# A minibinder interface with a DksA C4-type domain-containing protein

The target, a DksA C4-type domain-containing protein from Hyphomicrobiales: MLAVDRWIKKHPEWFDRPRIEIEEGHEGWRQLIDNAFEAVEEVLSMHSGEYFRVVQVKEKFGGLRIYFREEGRPQEASARLQEIMNDAEARSRRICEICGAPARLGLKDSTFSVRCGACAPDGWKPVETSAECPERPEIQ

The starting minibinder, 78 residues long: MTLDEYVDEALAQYPEEAREAVKRALREQGVSPDEIDKPKEDYVVSRDGVALKVNGIYFLFDIDEELRRLGYPVFTIQ

Predicted structure:
Amino acid sequence: MLAVDRWIKKHPEWFDRPRIEIEEGHEGWRQLIDNAFEAVEEVLSMHSGEYFRVVQVKEKFGGLRIYFREEGRPQEASARLQEIMNDAEARSRRICEICGAPARLGLKDSTFSVRCGACAPDGWKPVETSAECPERPEIQ
Amino acid sequence: MTLDEYVDEALAQYPEEAREAVKRALREQGVSPDEIDKPKEDYVVSRDGVALKVNGIYFLFDIDEELRRLGYPVFTIQ
């Protein structure tokens, strides 16, 4: 049904009271979510730890964000887990959340969403974004 | 709603020092101290932070990233 439900069934220990906020209307990201959690499986199989727990799965500025907590692993394994989720978020900005086709981030009123042309609602317009603030001091 | 009210509500579980640092950072980005929830030409307020529109590009001020930069644990729940 929902992409995350598969993973809740497979690894119930990862999902102790998570906030799953993308279960409806985000089927276009199913493969993206599967790829992320498959990569997590690989890290956890190679590195014992105290736990791994998904805290929240959400849309953040229109992109996919998976937040988690974990302990008991070497720094490189912890960094890899964070990298997996950062990569998923980056890729989500090019994948239509509805159907999975190539897409762009856009804005309608105060709501960001990633849509292809066929799935874009009326009033939605593509936008360009940057993570780096233009008004921060230049470093010379 | 004011900038201060927005940050105090969003970061209620953080110490005052962290909340004040985020308020300062948002003001330095040009977010108005008053009526931030009303439509503005230069930015959009969302629950994740602020998107600043400069020359047709939206620059994302992510509250979670600012907290991490300041050395606080990031808790993503509202």
């Amino acid at each position: 049904m929902l992409a995350v439900d598969r993973w809740i069934k497979k690894h119930p220990e990862w999902f102790d009271r998570p906030r799953i906020e993308i279960e409806e209307g985000h089927e276009g990201w199913r493969q993206l979510i599967d790829n992320a959690f498959e990569a997590v499986e690989e890290v956890l199989s190679m590195h014992s730890g105290e736990y791994f727990r998904v805290v929240q799965v959400k849309e953040k500025f229109g992109g996919l964000r998976i937040y988690f907590r974990e302990e008991g692993r070497p720094q490189e394994a912890s960094a890899r887990l964070q990298e997996i989720m950062n990569d998923a978020e980056a890729r989500s900005r090019r994948i239509c959340e509805i159907c999975g086709a190539p897409a762009r981030l856009g804005l309608k009123d105060s709501t960001f969403s990633v849509r292809c042309g066929a799935c874009a609602p009326d009033g939605w317009k593509p936008v360009e974004t940057s993570a780096e603030c233009p008004e921060r001091p230049e470093i010379q | 709603m004011t900038l201060d009210e927005y940050v105090d509500e969003a970061l209620a579980q953080y110490p005052e020092e962290a909340r004040e640092a985020v308020k300062r950072a948002l003001r330095e980005q040009g977010v108005s101290p008053d009526e931030i929830d009303k439509p503005k030409e230069d930015y959009v307020v969302s629950r994740d932070g602020v998107a600043l529109k400069v020359n047709g590009i939206y620059f994302l001020f992510d509250i979670d990233e600012e907290l991490r930069r300041l050395g606080y644990p990031v808790f993503t729940i509202q």

The binder's third strand runs along target residues V127 to S130, pairing with them through backbone hydrogen bonds. Nearby, the target offers a hydrophobic patch of F61, L107 and F112, bordered by the charged K58, E59 and K60. The binder's tail reaches toward target R19 and R69. All structures and binding outcomes described here come from computation, not from experiment.

## The central strands and their surroundings

The first mutant combines V54L and F61A. Binder V54, in the second strand, rests against target P134, while binder F61, in the third, only grazes the target's own F61. Predicted binding is about the same, so the starting design stays. L54 has no lasting contact, and A61 remains marginal. In a shifted pose, binder F59 leaves target residues 132 to 134, but binder Q29 and I57 reach target S130 and binder D62 forms a salt bridge with target R65. These losses and gains may cancel.

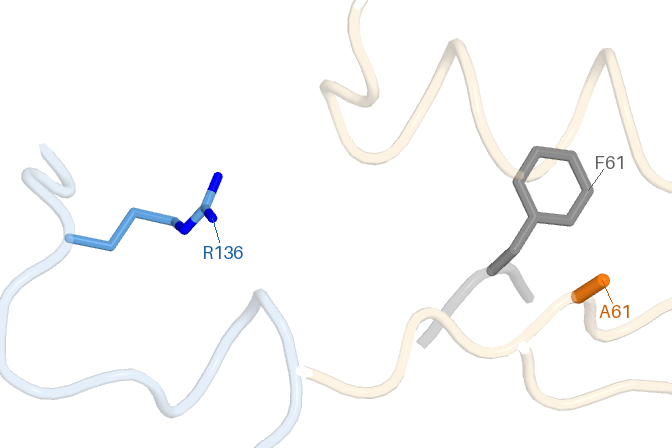
F61A is shown with target R136, with the old side chain in gray, the new one in orange and the target in blue. Each close-up shows one of several predicted models, with close polar atoms joined by dashes; the text follows the consensus of the predictions, so the two can differ.

R47K changes a binder loop arginine that sits near another positive charge, target K58. The mutant is a better predicted binder and becomes the best design so far. K47 is still close to that lysine, but adds a hydrogen bond to the backbone of target E59. Since the charge is unchanged, the likely advantage is that lysine's flexible chain and compact tip can reach this backbone.

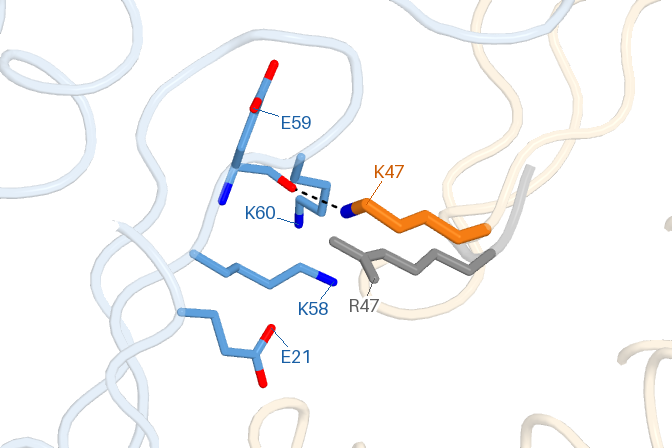
R47K is shown with target E21, K58, E59 and K60.

A18M lengthens a residue in the binder's second helix that has no consistent target contact. This gives a better predicted binder, and the mutation is kept. M18 reaches target I139, plausibly burying hydrophobic surface beyond an alanine's reach. The pose also moves: binder K47 gains a salt bridge with target E59 and binder I57 meets target S130, while the bridge from binder D48 to target K58 is among the contacts lost. Some of the benefit may therefore be indirect.

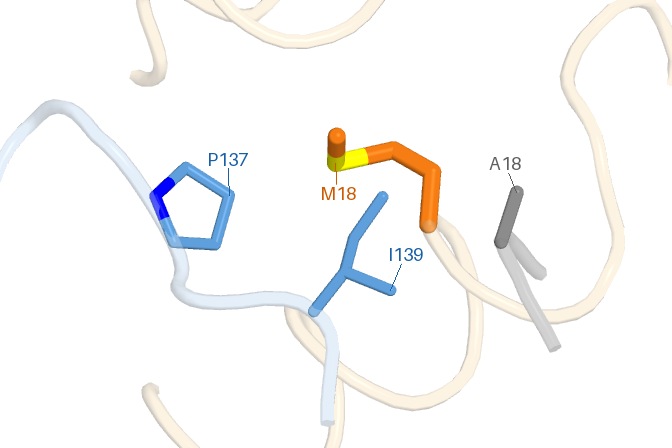
A18M is shown with target P137 and I139, the old binder overlaid on the new pose.

Y58H alters a third-strand residue whose ring lies against target L107, V127 and T129 and whose backbone pairs with target E128 and S130. The result is a poorer predicted binder, so tyrosine stays. H58 preserves the backbone bonds, but of the three packing partners it keeps only V127. The smaller, more polar ring probably covers too little of this surface.

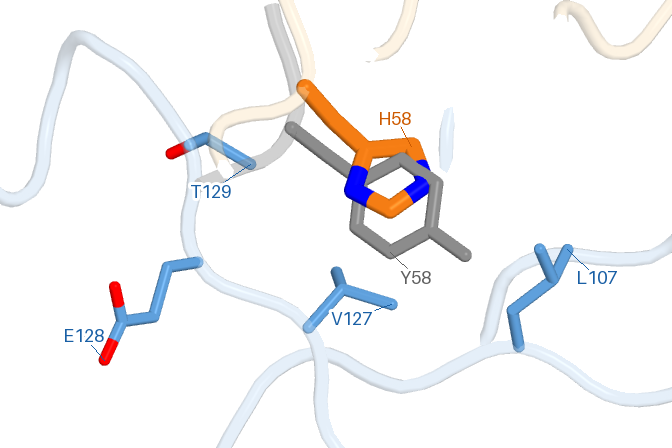
Y58H is shown with target L107, V127, E128 and T129.

Next door, I57A trims a binder side chain that contacts target T129 and S130. This mutant is a poorer predicted binder than the best design so far and is dropped. A57 touches target E128 and T129, and as the pose shifts, neither it nor binder F59 retains packing with target S130. New contacts elsewhere apparently do not make up for the missing bulk.

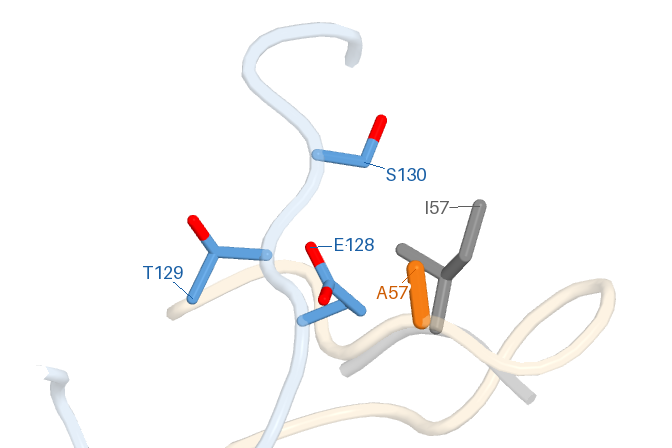
I57A is shown with target E128, T129 and S130.

A51V enlarges a second-strand residue that sits against target F112. It yields a poorer predicted binder, and alanine is retained. V51 touches both target F61 and F112, so lost contact does not explain the result. A branched side chain may crowd a space that suits a single methyl group.

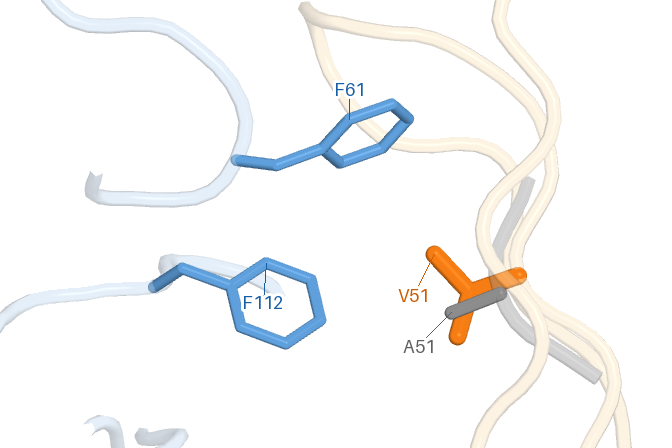
A51V is shown with target F61 and F112.

## The loops and flanking helices

M18I and D48R are made together. Binder M18 contacts target I139, while binder D48, in a loop, lies against target K60 and F61, hydrogen bonds to the F61 backbone and sits near the like-charged target E59. The pair makes a poorer predicted binder and is set aside. R48 forms salt bridges with target E23 and E59, but the bond to F61 disappears, binder K47 loses its own bridge to E59, and I18 hardly reaches I139. Either mutation could be responsible, and the new charge pairs are not enough to compensate.

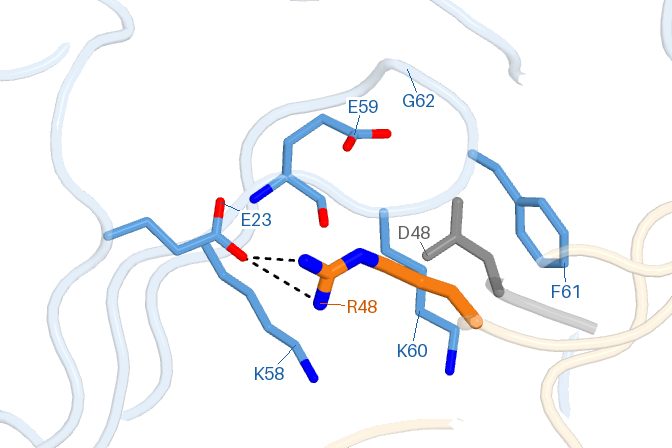
D48R is shown with target E23, K58, E59, K60, F61 and G62.

The next mutant pairs G56L with L60M. Binder G56, in the loop before the third strand, brushes target E128, and binder L60, within that strand, nestles against target F61, F112 and T129. This is a far poorer predicted binder and is discarded. No reliable bound arrangement emerges, so new contacts cannot be assigned. The loop may need backbone angles that glycine adopts most easily, though the methionine could also contribute.

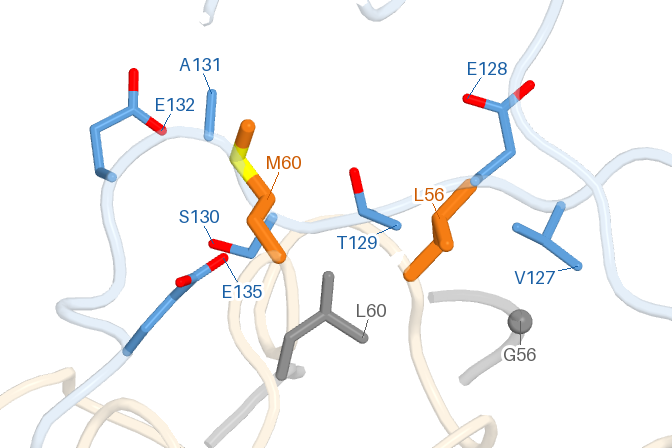
L60M and G56L are overlaid on the earlier design's pose, with target V127 through E132 and E135.

S46T comes with R69K. Binder S46 is a loop residue in faint contact with target F61, S110 and F112, and binder R69, in the third helix, has no regular partner on the target. The mutant is a better predicted binder, and both mutations carry forward. T46 settles against target F61 and F112, K69 stays uninvolved, and the shifted pose gives binder D64 a salt bridge with target K60. Threonine's extra methyl against two aromatic rings is the likeliest explanation, although its effect is not isolated.

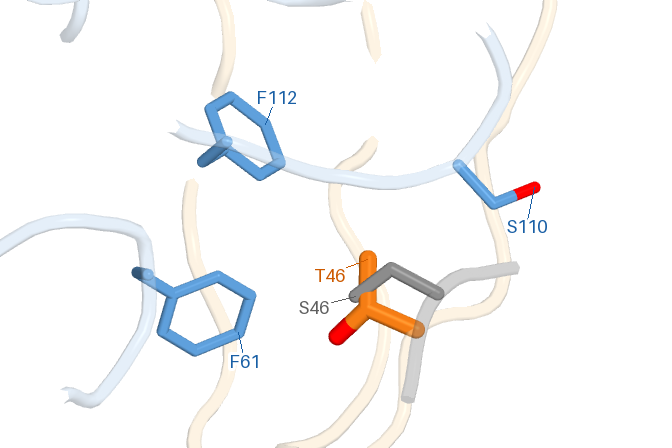
S46T is shown with target F61, S110 and F112.

Q29M replaces a glutamine in the binder's second helix that just reaches target S130. The outcome is a poorer predicted binder, so Q29 remains. M29 only skims target R136, and although binder V45 gains a backbone hydrogen bond to target S110, binder I57 loses its packing with target S130. Methionine seems to find no hydrophobic partner here.

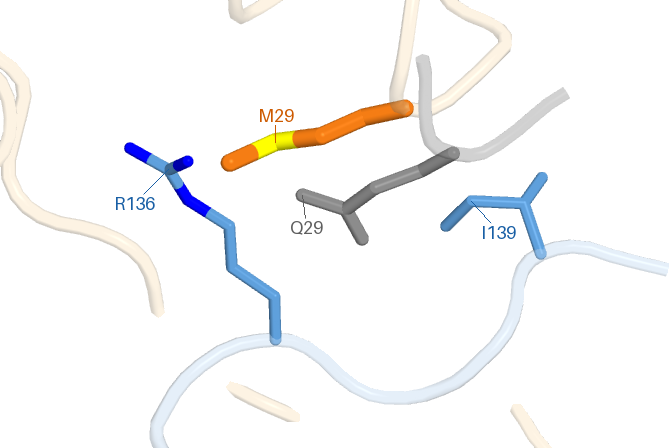
Q29M is shown with target R136 and I139, the old binder overlaid on the new pose.

G56P changes only the binder loop glycine that lightly touches target E128. It produces a far poorer predicted binder and is not kept. Again no dependable pose is found. Proline sharply restricts the backbone, and the two mutants at this position together suggest that glycine's flexibility helps place the third strand.

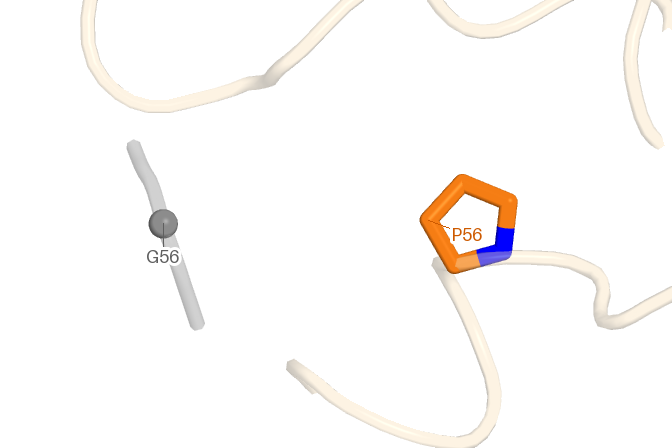
G56P is overlaid on the earlier design's pose, with no target residue near enough to draw.

S32D and R68Q alter a binder loop and the third helix, at positions that make no sustained target contact. The mutant is a far poorer predicted binder, leaving the best design so far unchanged. Neither new residue engages the target, and elsewhere binder Y58 gains contact with target T129 while binder I57 loses target S130. These small differences do not explain so large a drop. Both mutations make the binder more negative, which might affect its fold or its long-range electrostatics.

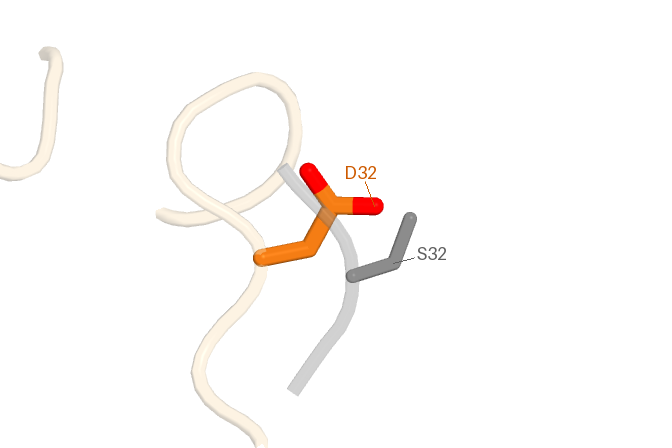
S32D is shown with the old binder overlaid on the new pose and no target residue within drawing range.

E28A is combined with the reversion T46S. Binder E28, in the second helix, has no stable target contact, whereas binder T46 lies against target F61 and F112. Together they give a poorer predicted binder, and neither is adopted. The pose shifts, and S46 only grazes target F61 and S110. This supports a role for the threonine methyl, though E28A may share the cost.

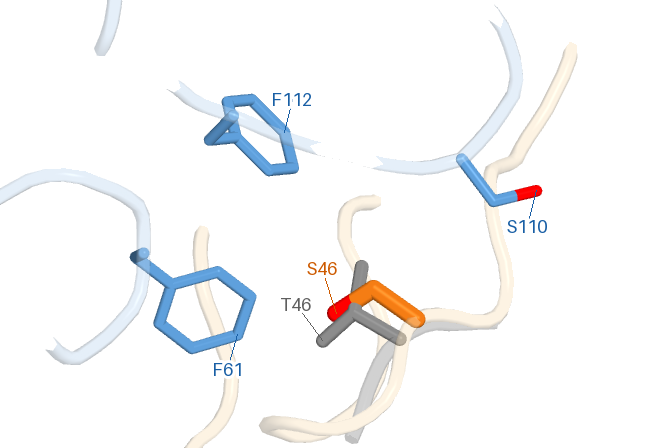
T46S is shown with target F61, S110 and F112.

## The strand face and the tail

L60H puts a polar ring where the binder's leucine meets target F61, F112 and T129. It is a poorer predicted binder, so leucine stays. H60 keeps F61 but otherwise lies along target S130 to E132, pairing its backbone with target A131 and C133. In this altered pose, binder Y58 loses both of its backbone bonds and binder D48 loses its bond to target F61. The new pairing appears to be a poor trade for the original one.

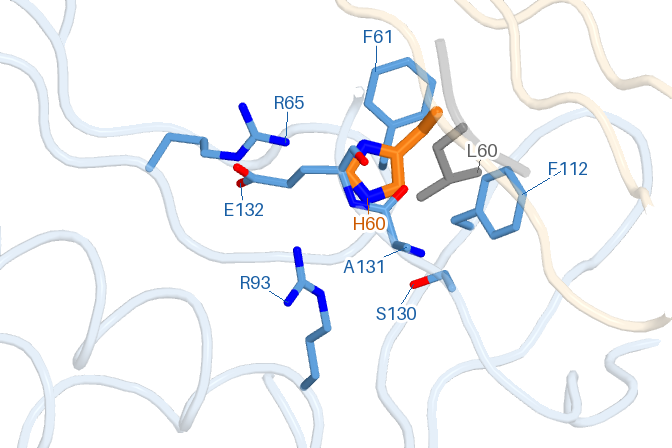
L60H is shown with target F61, R65, R93, F112 and S130 through E132.

L60P changes the same leucine on the hydrophobic patch, together with I77V in the binder's tail, where isoleucine makes slight contact with target R69. A far poorer predicted binder results, and both mutations are dropped. P60 retains only target F61, V77 has no persistent contact, and the shifted pose takes binder I57 off target S130. Proline lacks a backbone NH and fits strands badly, making it the likelier cause, though the valine is not tested alone.

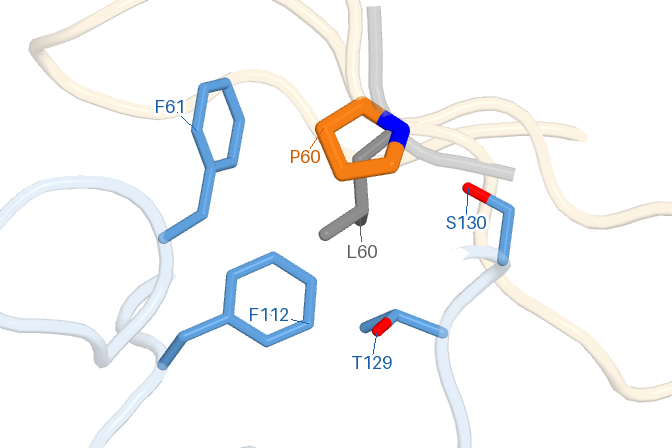
L60P is shown with target F61, F112, T129 and S130.

F75A and I77F move an aromatic ring two places along the binder's tail. In the best design so far, F75 has no settled contact and I77 merely brushes target R69. This mutant is a better predicted binder, and both mutations are kept. F77 rests on target Y67, with a hydrogen bond from its backbone to target R69. A75 lightly touches target R17 and V55, and binder T76 now packs against and hydrogen bonds to target Q56. The ring seems better placed at 77, and removing bulk at 75 may let the tail lie closer.

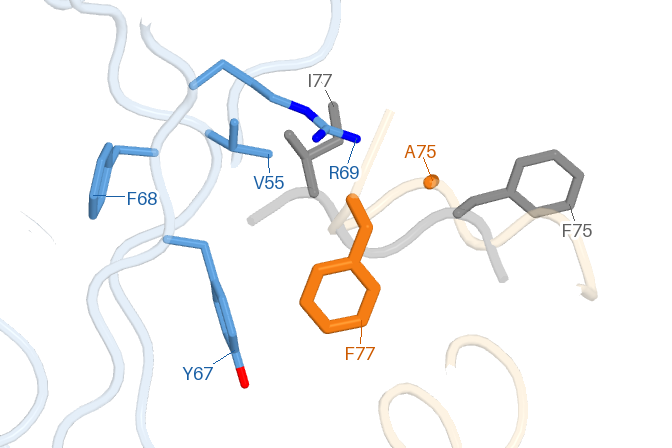
I77F and F75A are shown with target V55, Y67, F68 and R69.

V50Y introduces a large ring in the binder's second strand, where valine has only glancing contact with target F61. The mutant is a far poorer predicted binder and is not carried forward. Y50 engages that residue no more closely, and binder T46 loses its packing against it. Tyrosine may disturb the binder's own packing, since one lost contact seems too little to account for the drop.

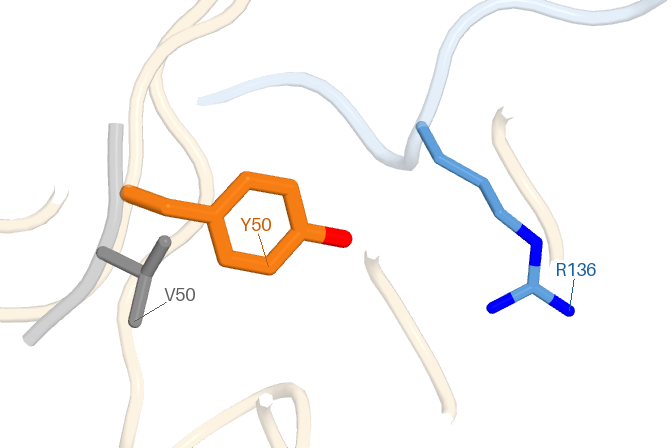
V50Y is shown with target R136.

I57N places a polar side chain of similar size where the binder's isoleucine now contacts target T129, S130 and R136. It makes a poorer predicted binder, so I57 is retained. N57 only skims target E128 and T129. Taken with I57A, this suggests that the position needs both bulk and hydrophobic character.

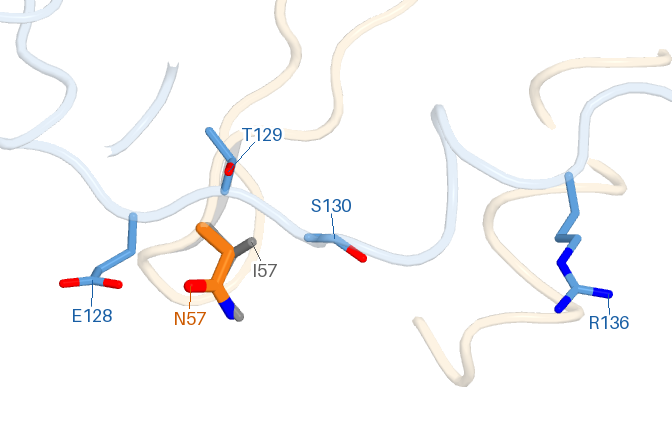
I57N is shown with target E128, T129, S130 and R136.

## The interface as a whole

The best design overall carries A18M, S46T, R47K, R69K, F75A and I77F. It is a far better predicted binder than the starting design, and its interface is modelled with confidence.

Its sequence: MTLDEYVDEALAQYPEEMREAVKRALREQGVSPDEIDKPKEDYVVTKDGVALKVNGIYFLFDIDEELRKLGYPVATFQ

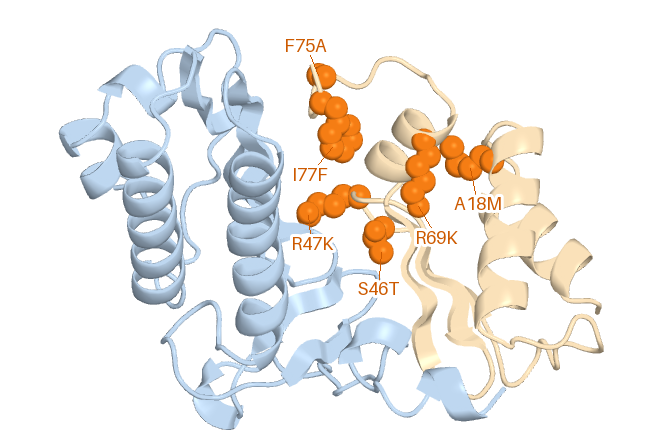
The final complex is shown with the target in pale blue, the binder in pale orange and the side chains that differ from the start as orange spheres.

The predictions favor a binder strand paired with the backbone of target E128 and S130 and supported by substantial hydrophobic side chains. On the binder, that means isoleucine at 57, tyrosine at 58 to cover target L107 and V127, and leucine at 60 against target F61 and T129. Around target F61 and F112, modest side chains fare best, with alanine at binder position 51 and probably threonine at 46.

At the charged edge, the favored arrangement has binder K47 engaging target E59, binder D48 bonded to the backbone of target F61, and binder D62 and D64 paired with target K60. Farther out, the predictions favor methionine at binder position 18, although its contact with target I139 is not a steady feature of the final model, and a tail that sets T76 against target Q56 and F77 against target Y67.

They disfavor replacing binder G56, shrinking residues 57 and 58, making 57, 58 or 60 more polar, adding bulk at 50 or 51, and placing proline in or just before the third strand. Binder positions with little or no target contact also deserve care, since Q29M and the S32D and R68Q pair both lower predicted binding.